Q: An arginine on a loop of the target, an HNH nuclease domain-containing protein, reaches into the CDR3 of a nanobody binder. Here are the sequences, numbered sequentially along each chain rather than by an antibody scheme.

Target: MEALRKKADDLFFEACRKKYGERCLICGRLYDKAHHFFCKGMFQHLRYDLDNGVNLCMTHHSMIHQTGEKKVVENQIIEIRGKDWFNDLRRRANNMPHSFKSKKWYQDNITRLKEYIYEKNQEEKN

Starting nanobody: QVQLVESGGGLVQAGGSLRLSCAASRSDVRLYYVGWYRQAPGKQRELVADINLFGTTNYADSVKGRFTIARDNAKNTAYLQMNSLKPEDTAVYYCNALVFGGGERDLWGQGTQVTVSS

Folding the sequences together gives this model.
Amino acid sequence: MEALRKKADDLFFEACRKKYGERCLICGRLYDKAHHFFCKGMFQHLRYDLDNGVNLCMTHHSMIHQTGEKKVVENQIIEIRGKDWFNDLRRRANNMPHSFKSKKWYQDNITRLKEYIYEKNQEEKN
Amino acid sequence: QVQLVESGGGLVQAGGSLRLSCAASRSDVRLYYVGWYRQAPGKQRELVADINLFGTTNYADSVKGRFTIARDNAKNTAYLQMNSLKPEDTAVYYCNALVFGGGERDLWGQGTQVTVSS
């Protein structure tokens, strides 16, 4: 289970890079890594959902972990991506599936993420 | 296909001014980040100025106080006002933008020549 989780995590970050590029959503500087908009601790079923990924630079990622700045950064993300994105993601966040975090769940996410990366690689060649 | 359209380049004497514009070729996309870069012959492309959706700006030290980046969200356009131009500002200027509209995209314009004569 630990090995499958690490593999899925690595694929998630690579898929976010392919989907969103290497630029911070907020400032356009080089990103550090993808941030989970709905945190993976409380919203584990969204851990590998690409719509839940937000590429942020070190500065904006750090602000999310600071008490007074988190809401400012989150509101900026919502403004950029739009309310339709946020409402749909929130609906999925509130809809906890009956079963997840199984071996099959990780394997299904690994397969889906690999397919996404492959498709993006083909688009870059065209 | 979305393209960035640059305009406003040209030839100007030292001390003069130019205003560069950058707009998306389609109205159904929004520019969230815009950066102006420049490349002089034999040199690497460098960031000149950028602005995000919220109006936060950054400037290269060599242009600070002389250049101003601004955006008009109603027109989906960004501007680089270049004042007190010097011969060393001579370069091809490129617009770079992060665009939403059918996904997130990182786009570059074709470039516009700015030549400052002494």

How do they meet?

A: That arginine is target Arg23, met by binder Asn96, Leu98 and Asp106. Its loop continues through Arg29, beside helices presenting Tyr20, Ile80 and Arg81. All structures and binding effects here are computed predictions, not laboratory measurements. Each step mutates the best design so far, the incumbent.

Q: The first step is N58M, in CDR2, where Asn58 only grazes target Arg29. Does it undermine what the incumbent does well?

A: No, it is predicted to keep pace. Met58 rests against Arg29, apparently to little benefit, and the starting design stays.

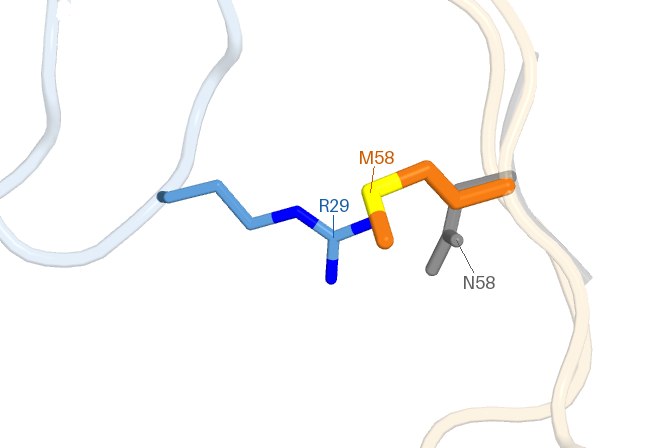
N58M beside target Arg29, with the old side chain gray, the new one orange and target residues blue. Here and below, any dashes link polar atoms that lie close in one sampled model; the discussion ignores those that don't recur across predictions.

Q: In CDR3, Glu104 lies against target Tyr20 and forms a salt bridge with Arg81. Would E104R outcompete the incumbent?

A: No, it is predicted to lose, and no reliable pose emerges. A positive side chain may be repelled by target Arg81.

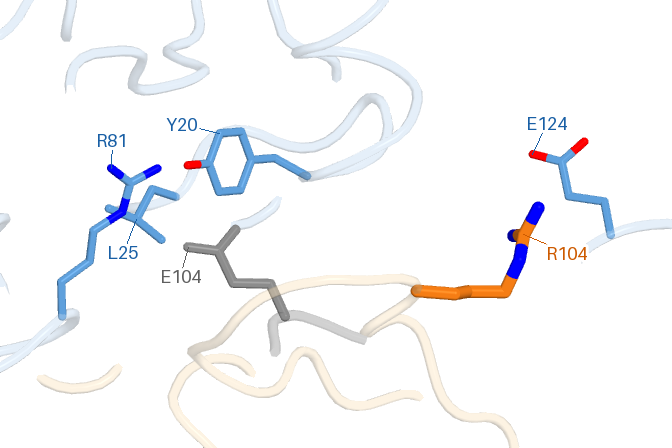
E104R laid onto the earlier pose, with target Tyr20, Leu25 and Arg81.

Q: Binder Asn96 hydrogen-bonds to target Arg23, and Asp106 pairs with its charge. With N96D+D106Y, does the binder hold on any differently?

A: Yes, it loses much of its predicted hold and cannot be placed with confidence. The new aspartate seemingly cannot replace the original salt bridge, though either mutation could be responsible.

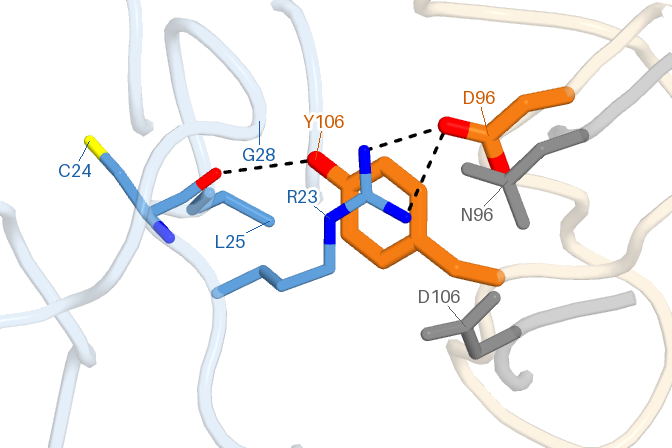
N96D+D106Y with target Arg23, Cys24, Leu25 and Gly28.

Q: Tyr32 in CDR1 and Leu53 in CDR2 both lean on target Ile80. Tell me whether Y32F+L53R gains or loses affinity.

A: It loses a great deal of predicted affinity, leaving the pose uncertain. A charge beside hydrophobic Ile80 is a plausible cause, but the missing tyrosine hydroxyl may also matter.

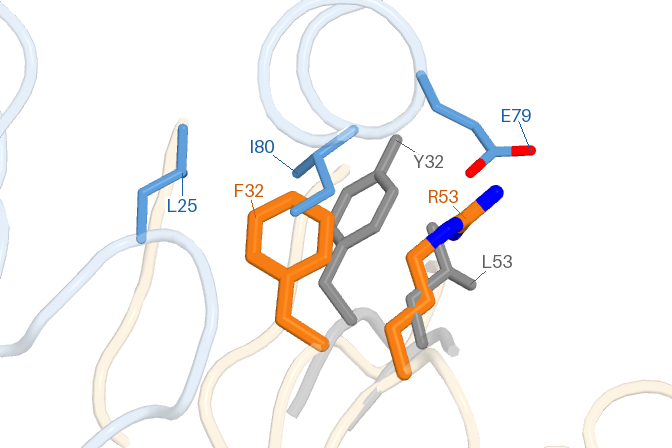
Y32F+L53R with target Leu25, Glu79 and Ile80.

Q: E104Q removes the charge from the glutamate that touches target Tyr20 and Arg81. Is it likely to strengthen binding?

A: Yes, the prediction improves, and this becomes the incumbent. Gln104 gives up the salt bridge but stays against Tyr20, hydrogen-bonds to its backbone, and makes a backbone-to-backbone bond with target Lys19. Binder Gly102 also bonds to Lys19, while Tyr33 and Phe100 settle against target Arg23 and Tyr20, respectively. A neutral amide probably suits the exposed backbone at this helix end.

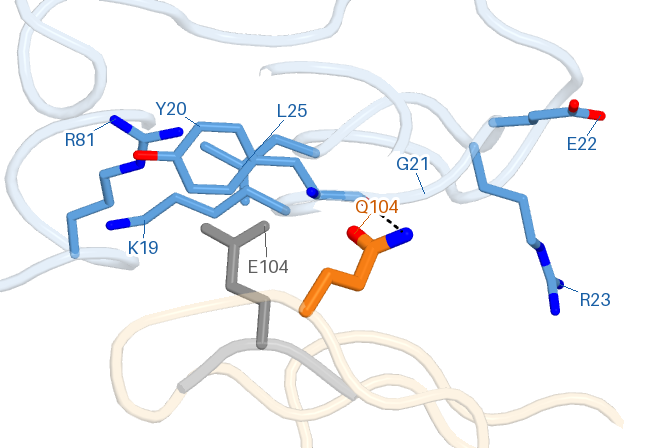
E104Q with target Lys19, Tyr20, Arg23 and Arg81.

Q: Binder Tyr33 hydrogen-bonds to target Arg23 and lies across it, Cys27 and Gly28. Does Y33T reduce binding?

A: Yes, predicted binding falls sharply, with no dependable pose. Threonine is probably too short to cover that loop.

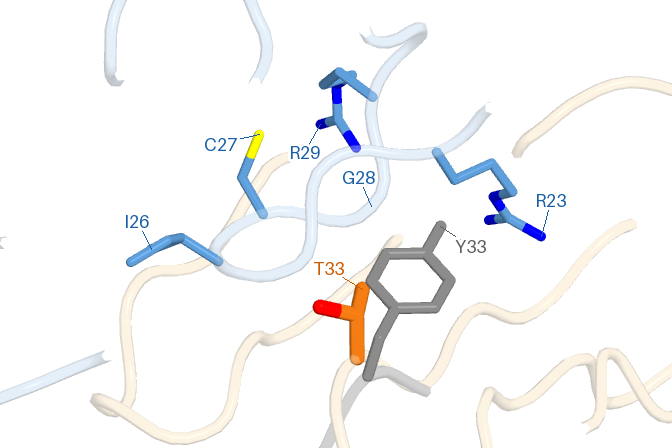
Y33T laid onto the earlier pose, with target Arg23, Cys27 and Gly28.

Q: Binder Tyr32 now touches target Leu25 and Ile80, and Leu53 touches Ile80. Does Y32M+L53G undermine the incumbent's fit?

A: Yes, modelled binding weakens. Met32 keeps Ile80 but not Leu25, and Gly53 makes no lasting contact. Binder Phe100 shifts from target Tyr20 and Arg81 to Leu25 and Ile80, and Gly102 releases Lys19. The binder may be resettling around the lost bulk.

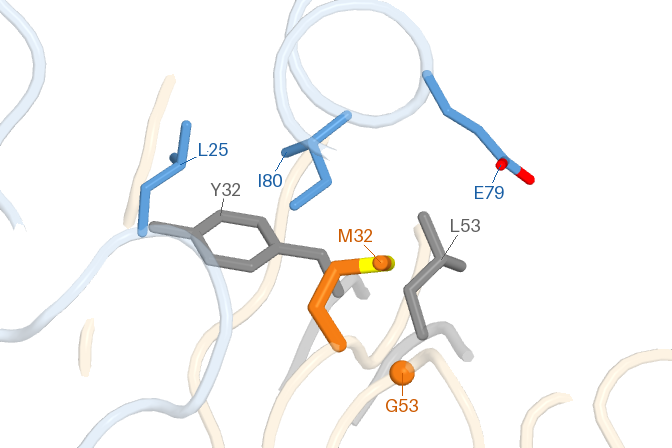
Y32M+L53G with target Leu25, Glu79 and Ile80.

Q: Binder Asn52 hydrogen-bonds to the backbone of target Ile26. Would N52L outcompete the incumbent?

A: No, it is expected to lose by a wide margin, and its placement is unclear. Leucine's side chain cannot make that bond, which likely leaves a backbone group unpartnered.

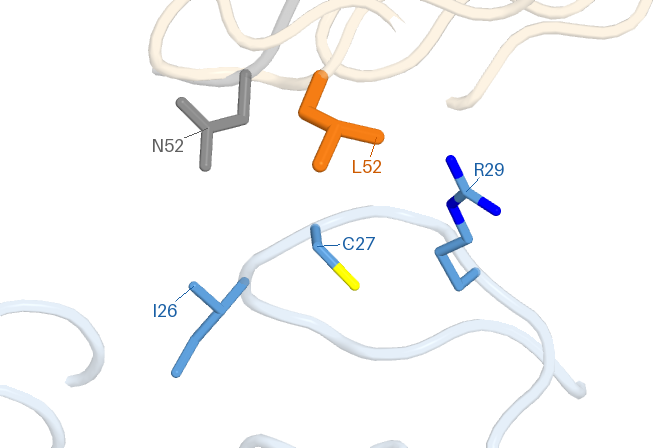
N52L with target Ile26, Cys27 and Arg29.

Q: Binder Asp50 forms a salt bridge with target Arg29, while Phe54 covers target Gln76, Glu79 and Ile80. Does swapping in D50R+F54L change the hold?

A: Yes, the computed hold is far weaker, with no settled pose. Arg50 would face another arginine, so repulsion is likely, though losing the ring at 54 may contribute.

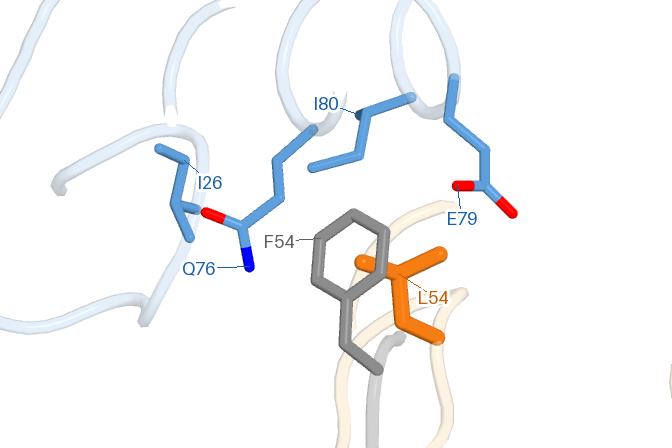
F54L with target Ile26, Gln76, Glu79 and Ile80.

Q: L53I just moves a branch in the side chain touching target Ile80. Does it gain or lose affinity?

A: It loses heavily in the prediction, and no trustworthy pose remains. Branching nearer the backbone might strain CDR2, but the contacts do not explain so large a drop.

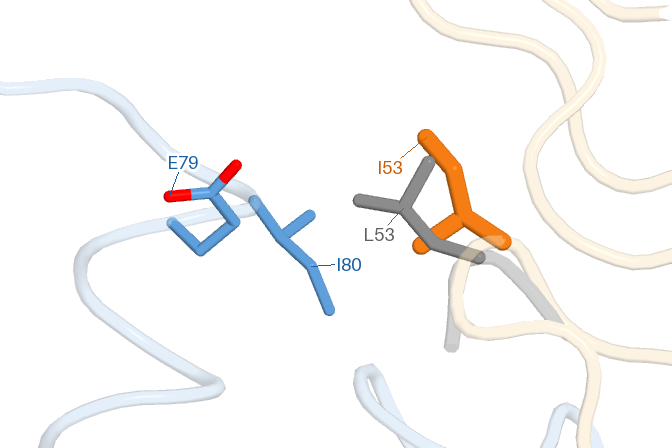
L53I with target Glu79 and Ile80.

Q: Binder Gly102 bonds through its backbone to target Lys19. Is G102F likely to strengthen binding?

A: No, it is predicted to weaken it. Phe102 finds no stable partner, binder Gln104 also loses its bond to Lys19, and Phe100 leaves target Tyr20. Phenylalanine may change how this turn sits.

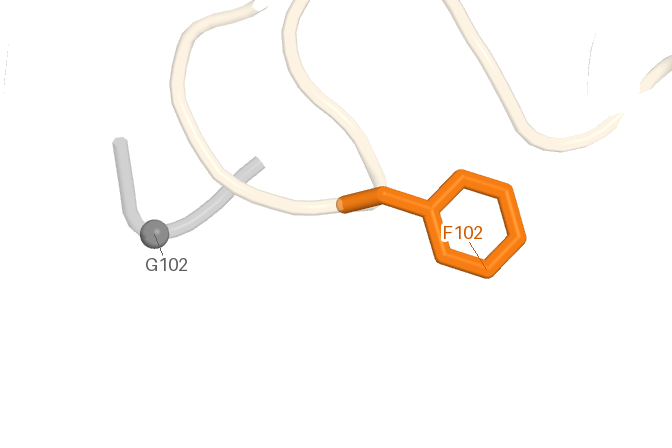
G102F with the old binder laid onto the new pose and no target residue close enough to draw.

Q: Arg105, in CDR3, has no consistent contact with the target. Does R105L reduce binding?

A: No, it increases predicted binding and is carried forward. Leu105 has no consistent contact either, so the interface offers no explanation. An effect on the loop's shape is possible.

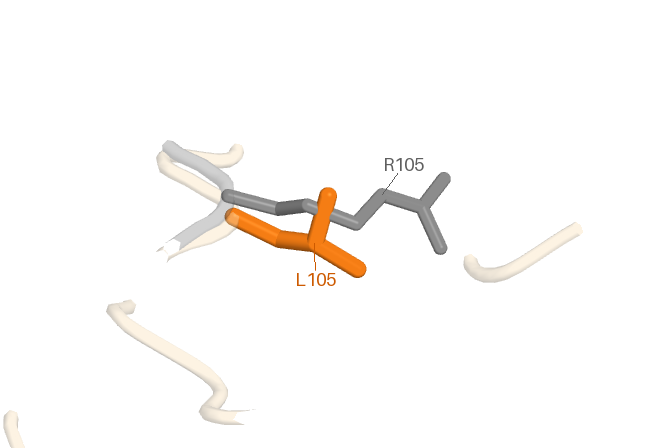
R105L, with no target residue near enough to show.

Q: Binder Phe100 rests on target Tyr20 and Arg81, while Gly101 has no regular partner. Does F100W+G101T undermine that arrangement?

A: No, it builds on it in the prediction and becomes the incumbent. Trp100 spans target Tyr20, Leu25, Ile80 and Arg81, while Thr101 stays unengaged. Binder Gln104 gains contact with Arg23, although it and Gly102 lose their bonds to Lys19. The larger ring plausibly fills the patch better, but its effect is not separated from the threonine's.

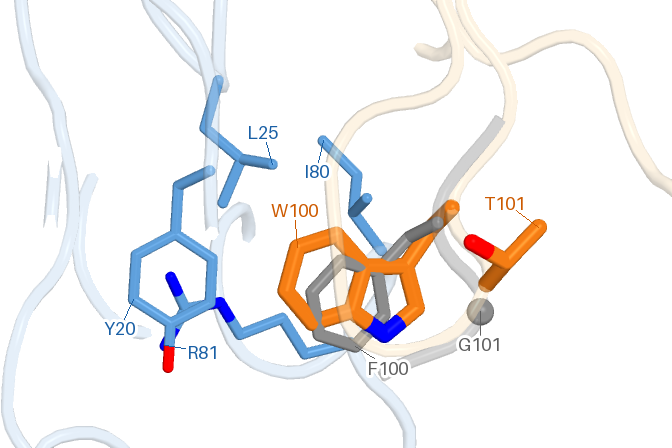
F100W+G101T with target Tyr20, Leu25, Ile80 and Arg81.

Q: Binder Phe54 still covers target Gln76, Glu79 and Ile80, and Asn58 skims Arg29. Would F54L+N58F outcompete the incumbent?

A: No, it is expected to lose. Leu54 misses Ile80, and Phe58 still only skims Arg29. Binder Leu53 picks up Ile80, while Arg30 trades its salt bridge with target Glu79 for a bond to Ile80's backbone. Thinner coverage of the helix may be the cost.

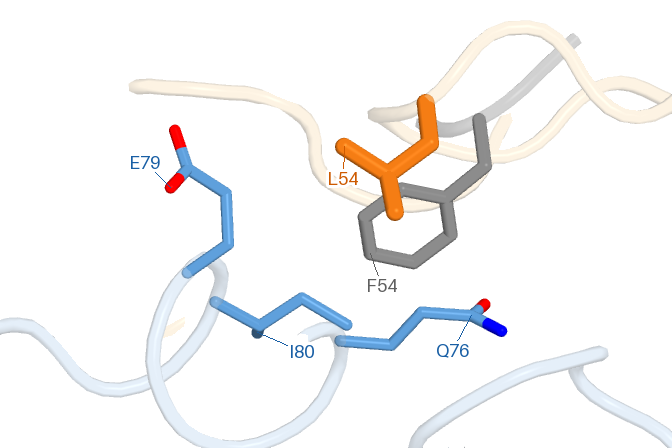
F54L with target Gln76, Glu79 and Ile80.

Q: Binder Gly103 brushes target Lys19 and Tyr20, and Asp106 pairs with Arg23. Does G103D+D106P hold on any differently?

A: Yes, its modelled hold loosens. Asp103 gains a salt bridge with Lys19, but Pro106 and Gln104 both lose Arg23 contacts. The new charge pair apparently cannot make up for that, and proline may also distort the loop.

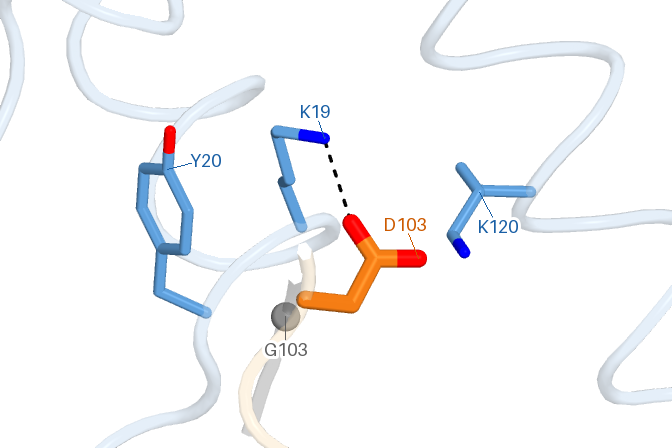
G103D with target Lys19, Tyr20 and Lys120.

Q: F54N+G102R replaces the ring on target Gln76, Glu79 and Ile80, and a glycine now just brushing Lys19 and Tyr20. Tell me whether affinity rises or falls.

A: Predicted affinity falls steeply. Arg102 makes a backbone bond to Lys19, but Asn54 scarcely reaches Gln76. Binder Asn52 loses its bond to target Ile26, and Trp100 loses Leu25. Removing the ring probably unseats CDR2, though Arg102 may share the blame.

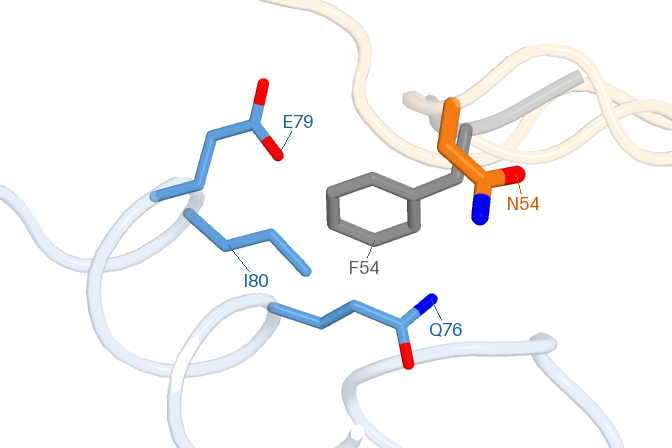
F54N with target Gln76, Glu79 and Ile80.

Q: Y32H+G102S changes that same glycine and the tyrosine on target Leu25 and Ile80. Is it likely to strengthen binding?

A: No, it is predicted to be about neutral, so the incumbent stays. His32 keeps both contacts and bonds to Leu25's backbone, and Ser102's backbone bonds to Lys19. These gains may be offset as binder Tyr33 and Gln104 ease off Arg23 and Trp100 leaves Leu25.

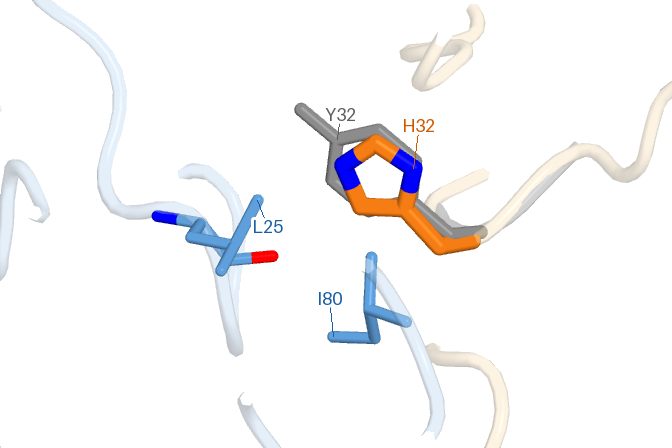
Y32H with target Leu25 and Ile80.

Q: Binder Thr56 has no lasting contact, while Gln104 lies along target Tyr20, Gly21 and Arg23 and bonds to Arg23's backbone. Does T56G+Q104L reduce binding?

A: Yes, computed binding drops. Gly56 stays unengaged. Leu104 keeps Tyr20 and Arg23 and regains the backbone bond to Lys19, but loses the bond to Arg23. Binder Asn52 also loses its bond to Ile26. The missing amide, a floppier CDR2, or both could be responsible.

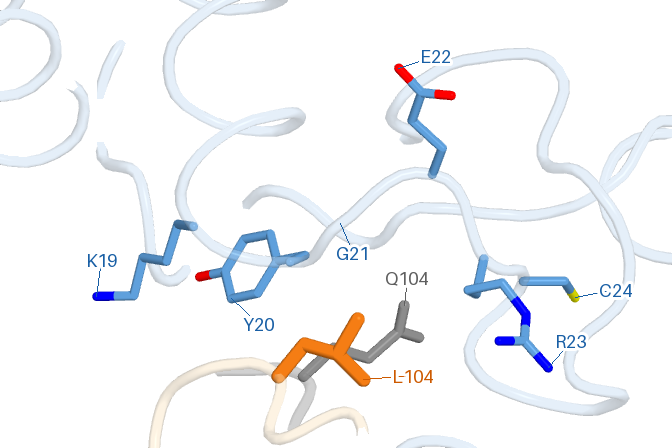
Q104L with target Lys19, Tyr20, Gly21 and Arg23.

Q: Which design comes out best overall?

A: The one carrying F100W+G101T+Q104's parent change E104Q, together with R105L, all in CDR3. It is predicted to bind far better than the start, with a confidently modelled interface.

Final nanobody: QVQLVESGGGLVQAGGSLRLSCAASRSDVRLYYVGWYRQAPGKQRELVADINLFGTTNYADSVKGRFTIARDNAKNTAYLQMNSLKPEDTAVYYCNALVWTGGQLDLWGQGTQVTVSS

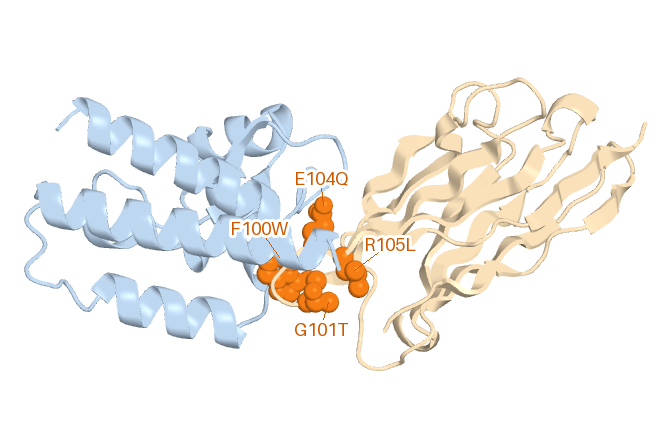
The final complex, with the target pale blue, the binder pale orange and side chains that differ from the start as orange spheres.

Q: What does this target want from a binder?

A: Along the target loop, the predictions favor polar partners: Asp106 and Asn96 for Arg23, Asp50 for Arg29, and Asn52 for the Ile26 backbone, with binder Tyr33 and Leu98 packed alongside. Around target Ile80 they favor rings, namely Trp100, Phe54 and Tyr32, where histidine also seems tolerated. At binder position 104 they prefer neutral, polar glutamine. Leucine is favored at 53 and 105, for reasons the contacts leave unclear.

They argue against arginine at 104, phenylalanine at 102, isoleucine at 53, leucine at 52 and threonine at 33. On the weaker evidence of paired mutations, they also discourage arginine at 50 or 53, giving up the ring at 54, and removing the acid at 106.